Client: How does an antibody grip a site where acidic and basic side chains sit beside hydrophobic ones, so that covering the greasy surface risks burying an unpaired charge? My target is bacterial small ribosomal subunit protein bS16.

Target: MSVRIRLSRLGRKKSPVYRIVVADSRCPRDGRFLDIVGAYSPRDNDQVTFKTEKLESWLQKGAMPTDTVARLIRKAKP

Starting Fv: VH: QVQLVQSGAEVKKPGASVKVSCKAFGYTLTTHAIHWVRQAPGQGLEWVGWIIPINGLTNYAQKFQGRVTMTRDTSISTAYMELSRLRSDDTAVYYCARLELKLRALDIWGQGTMVTVSS VL: DIQMTQSPSSVSASVGDRVTIACRASESVNNRLNWYQQRPGKAPQLLIYAASNLQSGVPSRFSGSGSGTDFTLTINSLQPEDFATYYCQQSYSVQVTFGGGTKLEIK

In silico complex, binder last:
């Protein structure tokens, strides 16, 4: 079973906001996700926040972040 | 008995690299994140970074970005921290510690590895 | 980064005294605050996690309190083996930070 941590787009304007979600890689991109572990606001100075407890739990279970999410994890500030 | 056992003391010249090992006993390395923390003589604790052994993901303190690399070899239950381009103010005891997720705390610490950087 | 400030930087006290050590975070860390004890020449040991929970094997004379930005470690009836340096550490962020430490010296 392959579980990914990826961005999920929110918003309906040219100002996208993302949720950072955990999803089964076998599911369609627009399908259901298993959990929400953070938020990313590229227009707000590239601000990213994580629900650290959830994020660490999924990572320790072997969830694989996308390259974009991995970069966000490295730069994250509350 | 759960423990982390680190490699022995190192003496290095400025500009060299050092690689410290941290071997896990009594539990499966891939079940817990490993943190690295250093302590210069007479000073406080300074977080260096963490590694998630099951997938190799790392996160480093900004101060060490570009000079530190954390790796693991799960076949021998060992985590590593390599610090390059050493300078005298890298002289410190380097600890590995495991994160117990139920506590969100570093519950088991290695004995420490003294790294001395001198000309 | 979330800055962790400990006070006092050192304290002298007698056996049997009650000692209080403070830790302040530059922003809220909810209850994600841990305390470690480091005896001279030894690795740190976990004392308290999630602000107020004692780690297994830690004597009941230790207690922790606080949430948000202000946290306290209290040692009731100080014993000679409590002579050590104490560190707070936030586990709220993926970027971990420690306080500067409080050295407890026995008169």
């Amino acid at each position: 079973m392959s579980v990914r941590i990826r961005l999920s787009r929110l918003g309906r304007k040219k100002s996208p906001v993302y949720r950072i979600v955990v999803a089964d890689s076998r599911c369609p991109r627009d399908g259901r996700f298993l959990d929400i572990v953070g938020a990313y606001s590229p227009r707000d100075n590239d601000q990213v926040t994580f629900k650290t407890e959830k994020l660490e739990s999924w990572l320790q279970k072997g969830a694989m972040p996308t390259d974009t999410v991995a970069r966000l994890i490295r730069k994250a500030k509350p | 008995q759960v423990q982390l056992v680190q490699s022995g003391a190192e003496v290095k010249k400025p500009g060299a690299s050092v690689k410290v090992s941290c071997k896990a006993f009594g539990y499966t390395l891939t079940t817990h994140a490993i943190h690295w923390v250093r302590q210069a003589p007479g000073q406080g604790l300074e977080w260096v970074g963490w590694i998630i052994p099951i997938n190799g993901l790392t996160n480093y303190a900004q101060k060490f970005q570009g000079r530190v690399t954390m790796t693991r070899d799960t076949s021998i239950s060992t985590a590593y921290m390599e610090l390059s381009r050493l300078r005298s103010d890298d002289t410190a005891v380097y600890y590995c510690a495991r994160l117990e997720l139920k506590l969100r705390a570093l519950d088991i610490w290695g004995q420490g590895t003294m790294v001395t950087v001198s000309s | 980064d979330i800055q962790m400030t400990q006070s006092p930087s050192s304290v002298s006290a007698s056996v049997g005294d009650r000692v209080t050590i403070a830790c302040r975070a530059s922003e809220s860390v909810n209850n994600r605050l841990n305390w470690y004890q480091q005896r001279p020449g030894k690795a740190p040991q976990l004392l308290i996690y999630a602000a107020s929970n004692l780690q297994s094997g830690v004597p009941s004379r230790f207690s922790g309190s606080g949430s948000g930005t202000d946290f306290t470690l209290t040692i009731n009836s100080l014993q000679p083996e409590d002579f050590a340096t104490y560190y707070c550490q936030q586990s709220y962020s993926v970027q971990v930070t420690f306080g500067g430490g409080t050295k407890l010296e026995i008169k």

Consultant: It has to match shape while replacing the water that polar groups lose. All structures and outcomes here are computed predictions, and experiments might disagree. H: and L: mark the antibody's heavy and light chains, each numbered sequentially; unprefixed residues belong to the target.

Client: Round one combines H:p.Ala33Val and H:p.Asn59Asp. The alanine's backbone hydrogen-bonds to Gln60, and the asparagine grazes Ile73 and Arg74.

Consultant: The pair is predicted to be deleterious, so the starting Fv remains the working design. No reliable pose emerges. Extra bulk or a poorly placed charge could be responsible.

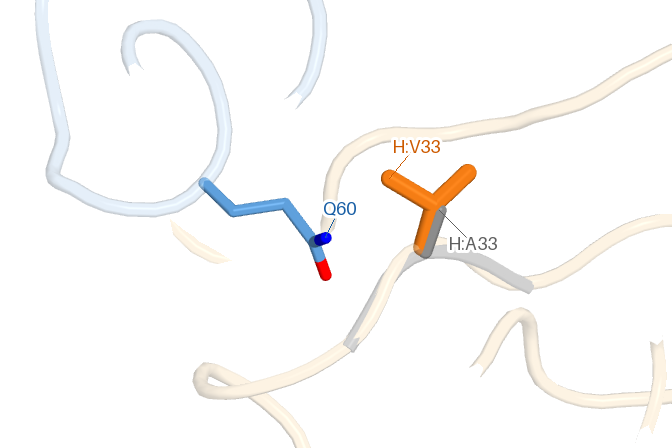
H:p.Ala33Val is overlaid on the earlier pose near Gln60, with the old side chain gray, the new one orange and the target blue. Only one of the repeated predictions is pictured each time, with dashes for its possible hydrogen bonds; the description keeps to bonds found in a majority of the models.

Client: What about H:p.Thr31Ser with H:p.Trp50Asn? The threonine brushes Gln60, while the tryptophan rests against Ile73.

Consultant: The modelled interface deteriorates, and the antibody's placement becomes uncertain. Losing the broad indole ring is a plausible cause, though the serine may contribute.

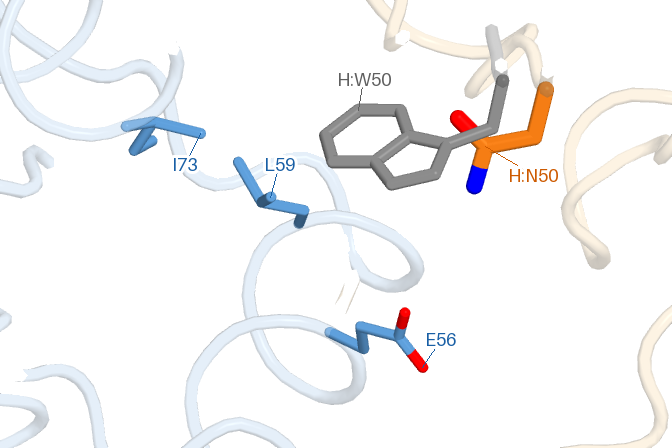
H:p.Trp50Asn is shown with target Glu56, Leu59 and Ile73.

Client: Round three is H:p.Leu99Arg in CDR-H3, where leucine only just reaches Glu56 and Gln60.

Consultant: This is predicted to be strongly beneficial and becomes the working design. Arginine lies against Glu56 and forms a salt bridge, so giving that acid a positive partner probably drives the gain.

Nearby, H:Thr31 gains a backbone hydrogen bond to Gln60 as H:Ala33 loses its own. H:Ile54 shifts from Gly62 to Lys61, H:Asn55 bonds to the Gly62 backbone, and H:Trp50 stops packing against Ile73.

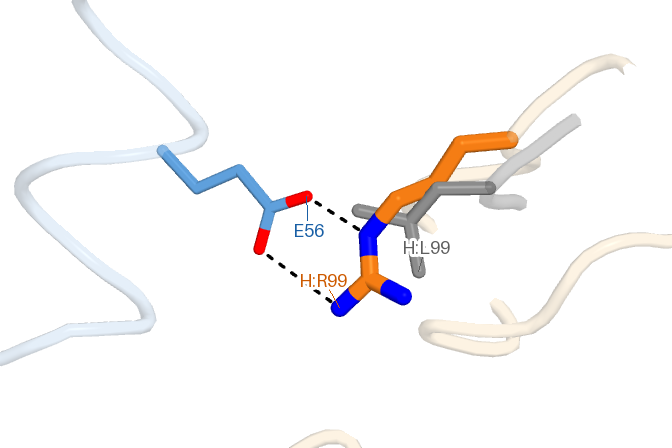
H:p.Leu99Arg is shown with target Glu56.

Client: And L:p.Ser93Thr? In the working design, this CDR-L3 serine skims Thr52.

Consultant: It is predicted to be neutral, so serine stays. Threonine packs against Pro78, but that small contact apparently adds little.

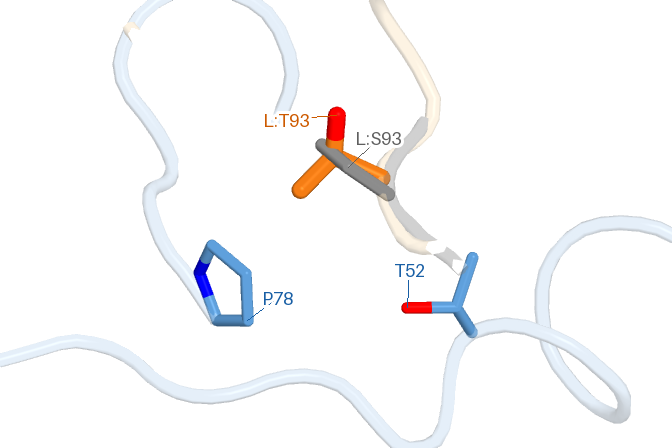
L:p.Ser93Thr appears beside target Thr52 and Pro78.

Client: Next is H:p.His32Tyr in CDR-H1, where histidine makes marginal contact with Gln60.

Consultant: The modelled interface deteriorates, and histidine is retained. Tyrosine touches Gln60 just as lightly, so the contacts leave the loss unexplained.

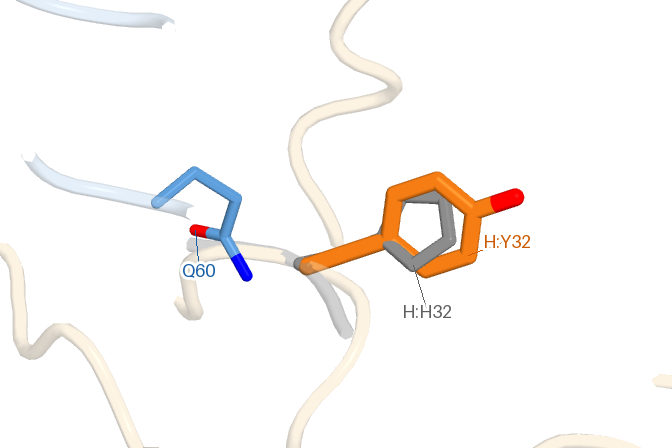
H:p.His32Tyr is shown near target Gln60.

Client: What does L:p.Arg32Asn do? That CDR-L1 arginine forms a salt bridge with Glu53.

Consultant: The modelled interface holds about level, and the working design keeps arginine. Asparagine only grazes Glu53. Perhaps this bridge earns little more than it costs to strip water from its charges.

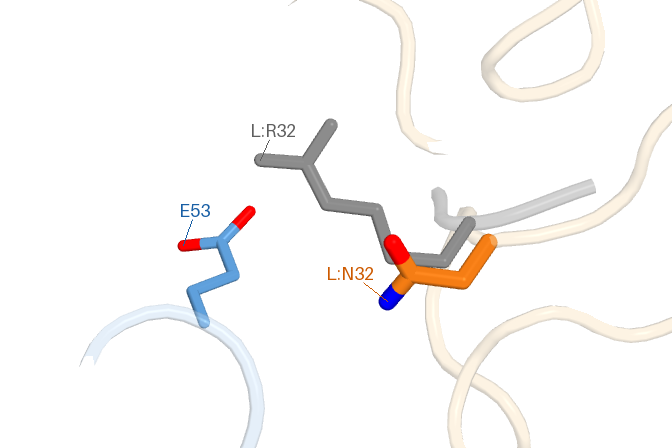
L:p.Arg32Asn appears with target Glu53.

Client: Round seven pairs H:p.Ile54Lys with H:p.Arg104Asn. The isoleucine leans on Lys61; the arginine packs against Glu53 and salt-bridges Glu56.

Consultant: Together they are predicted to be strongly deleterious, with no dependable pose. The new lysine might repel Lys61, while asparagine takes a positive charge away from the acids. Their effects cannot be separated here.

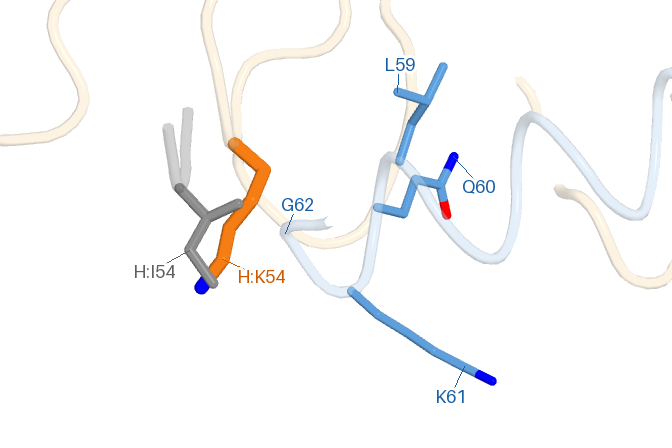
H:p.Ile54Lys is shown with target Leu59, Gln60, Lys61 and Gly62.

Client: How about H:p.Ile52Gly? This CDR-H2 isoleucine lightly touches Leu59 and Gln60.

Consultant: The modelled interface deteriorates sharply, leaving the binding geometry unresolved. Such light contacts hardly explain that. Glycine may loosen the loop or leave a cavity where isoleucine supports its neighbours.

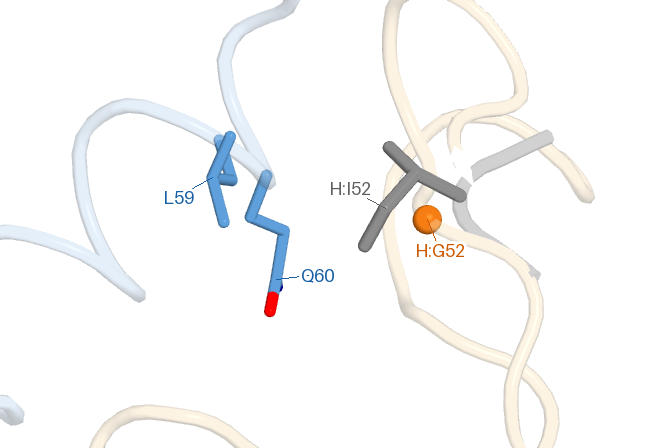
H:p.Ile52Gly is overlaid on the earlier pose beside target Leu59 and Gln60.

Client: Round nine is L:p.Ser93Glu, back at the serine that skims Thr52.

Consultant: The substitution is predicted to be neutral and is not kept. Glutamate brushes Thr52, Ala76, Lys77 and Pro78 without forming a salt bridge. Taken with the threonine result, this suggests a tolerant, peripheral position.

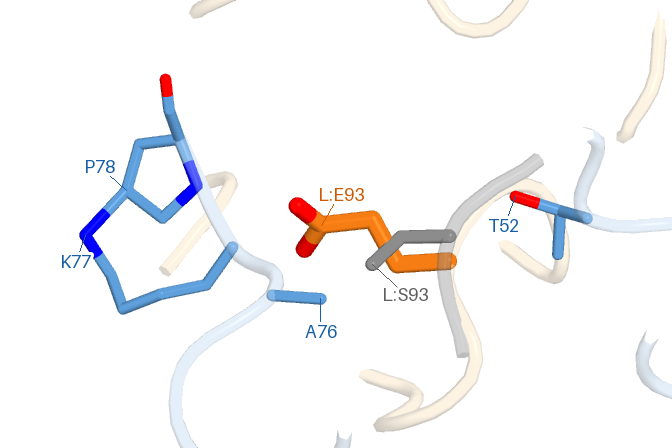
L:p.Ser93Glu appears with target Thr52, Ala76, Lys77 and Pro78.

Client: And H:p.Asn59Gly, at the asparagine that grazes Ile73 and Arg74?

Consultant: It is predicted to be highly deleterious, and no trustworthy pose results. The direct contacts seem too slight to account for this, so asparagine may help shape the end of CDR-H2. That would also fit round one, although aspartate is not tested alone there.

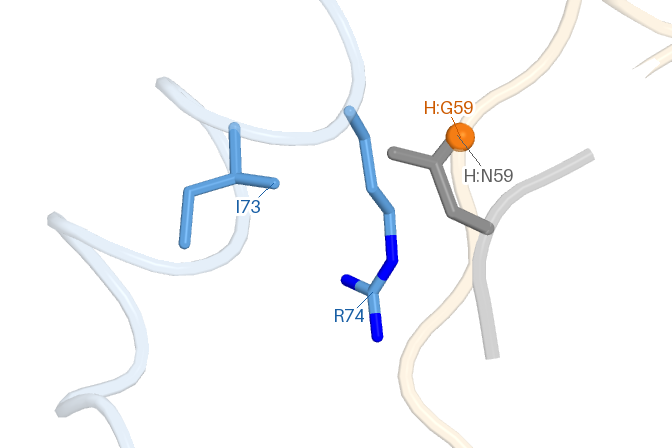
H:p.Asn59Gly is shown near target Ile73 and Arg74.

Client: Round eleven is H:p.Leu57Phe. This CDR-H2 leucine sits against Leu59 and Pro65.

Consultant: The modelled interface improves, and H:Phe57 joins H:Arg99 in the working design. The ring keeps both contacts and adds Met64, Ala70, Ile73 and Arg74, while the H:Thr58 backbone gains a hydrogen bond to Arg74. A larger, flat side chain probably covers this mostly hydrophobic patch more completely.

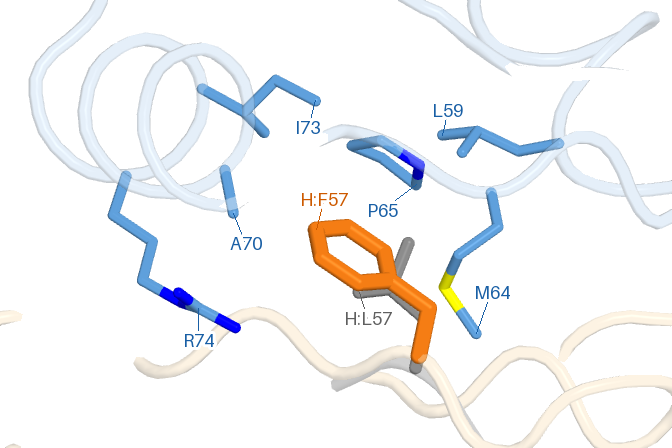
H:p.Leu57Phe appears among target Leu59, Met64, Pro65, Ala70, Ile73 and Arg74.

Client: What follows from H:p.Arg99Ser? The arginine both packs against Glu56 and pairs with its charge.

Consultant: The modelled interface deteriorates greatly, so the substitution is discarded. Serine makes no lasting target contact. H:Ile52 gains packing against Gln60, but H:Arg104 loses its packing against Glu53, and L:Gln95 loses its hydrogen bond to the Arg74 backbone. The result supports the Glu56 salt bridge as an anchor.

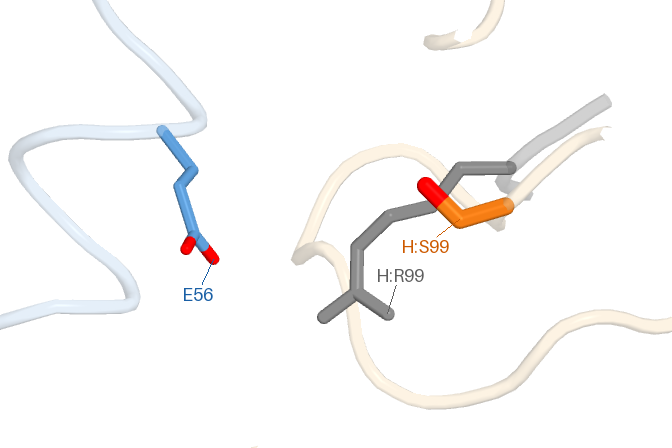
H:p.Arg99Ser is shown with target Glu56.

Client: Then comes H:p.Phe57Asn, where the ring contacts Leu59, Met64, Pro65, Ala70, Ile73 and Arg74.

Consultant: That is predicted to be severely deleterious, with no convincing placement, so phenylalanine stays. A small polar amide is probably a poor replacement for either leucine or phenylalanine against this greasy surface.

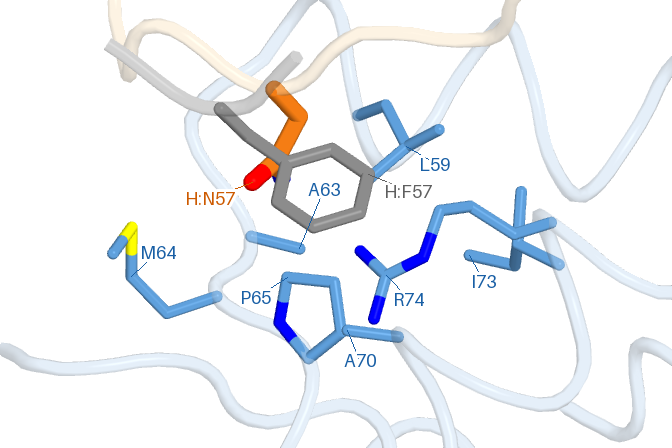
H:p.Phe57Asn appears with target Leu59, Ala63, Met64, Pro65, Ala70, Ile73 and Arg74.

Client: Round fourteen combines H:p.Arg99Lys and L:p.Gln95Asn. The arginine packs and pairs with Glu56; the glutamine hydrogen-bonds to the Arg74 backbone.

Consultant: The pair is predicted to be beneficial, and both enter the working design. Lysine preserves the salt bridge without the packing, while asparagine bonds to the backbones of Ile73, Arg74 and Ala76. L:Glu27 also settles against Pro78. Arg74 loses its H:Phe57 packing and H:Thr58 hydrogen bond, and H:Leu101 no longer packs against Ser57.

The shorter amide may fit that stretch of backbone better, but neither substitution can be credited alone.

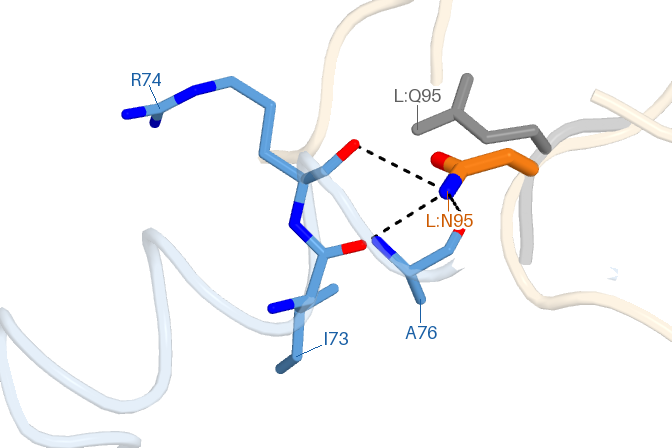
L:p.Gln95Asn is shown with target Ile73, Arg74 and Ala76.

Client: What about H:p.Phe57Val with L:p.Val94Tyr? The phenylalanine now covers Leu59, Met64, Pro65, Ala70 and Ile73, and the light-chain valine rests on Glu56.

Consultant: The modelled interface deteriorates steeply, and neither is kept. H:Val57 reaches only Leu59 and Pro65. L:Tyr94 packs against Phe50, Thr52, Leu55, Glu56, Ile73 and Pro78, and hydrogen-bonds to the Ile73 backbone. H:Asn55 trades a bond to the Gly62 backbone for one to that of Leu59, L:Ser93 replaces L:Ile2 against Pro78, and H:Trp50 loses its packing against Leu59.

Lost hydrophobic coverage may outweigh the tyrosine's contacts, or the tyrosine itself may crowd the interface. New contacts do not guarantee a better design.

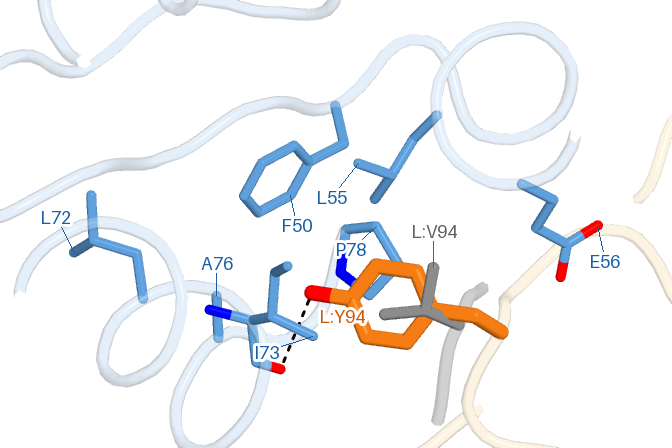
L:p.Val94Tyr appears among target Phe50, Leu55, Glu56, Leu72, Ile73, Ala76 and Pro78.

Client: Which design comes out best overall?

Consultant: The one from round fourteen, carrying H:p.Leu57Phe, H:p.Leu99Lys and L:p.Gln95Asn relative to the start. It is predicted to be far better than the starting Fv, and its interface is modelled with confidence.

Final Fv: VH: QVQLVQSGAEVKKPGASVKVSCKAFGYTLTTHAIHWVRQAPGQGLEWVGWIIPINGFTNYAQKFQGRVTMTRDTSISTAYMELSRLRSDDTAVYYCARKELKLRALDIWGQGTMVTVSS VL: DIQMTQSPSSVSASVGDRVTIACRASESVNNRLNWYQQRPGKAPQLLIYAASNLQSGVPSRFSGSGSGTDFTLTINSLQPEDFATYYCQQSYSVNVTFGGGTKLEIK

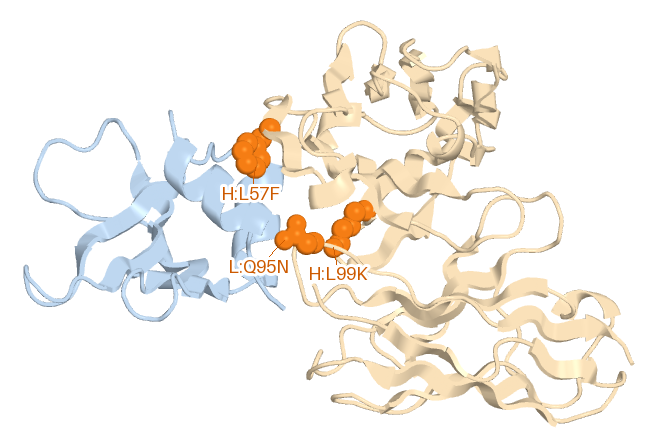
The final complex shows the target in pale blue, the binder in pale orange and the side chains that differ from the start as orange spheres.

Client: So what does this target want from a binder?

Consultant: The predictions favor a long, positive side chain at H:99, lysine or arginine, to pair with Glu56. At H:57 they favor a large hydrophobic one, with phenylalanine spanning Leu59, Met64, Pro65, Ala70 and Ile73. An amide at L:95 appears to suit the backbone around Arg74, though the evidence for asparagine comes from a paired substitution.

Around these, H:Trp50 and H:Ile52 cover Leu59, H:Asn59 meets Ile73, H:Leu101 lies against Glu56 and Gln60, and H:Thr31 and H:Asn55 supply hydrogen bonds. L:32 and L:93 tolerate the replacements tried.

The predictions argue against small polar residues at H:57 or H:99, tyrosine at H:32, and glycine at H:52 or H:59, where even light contacts can conceal a supporting role. Changes at H:Trp50, H:Ile54 and H:Arg104 also warrant caution, although they are seen only in paired substitutions.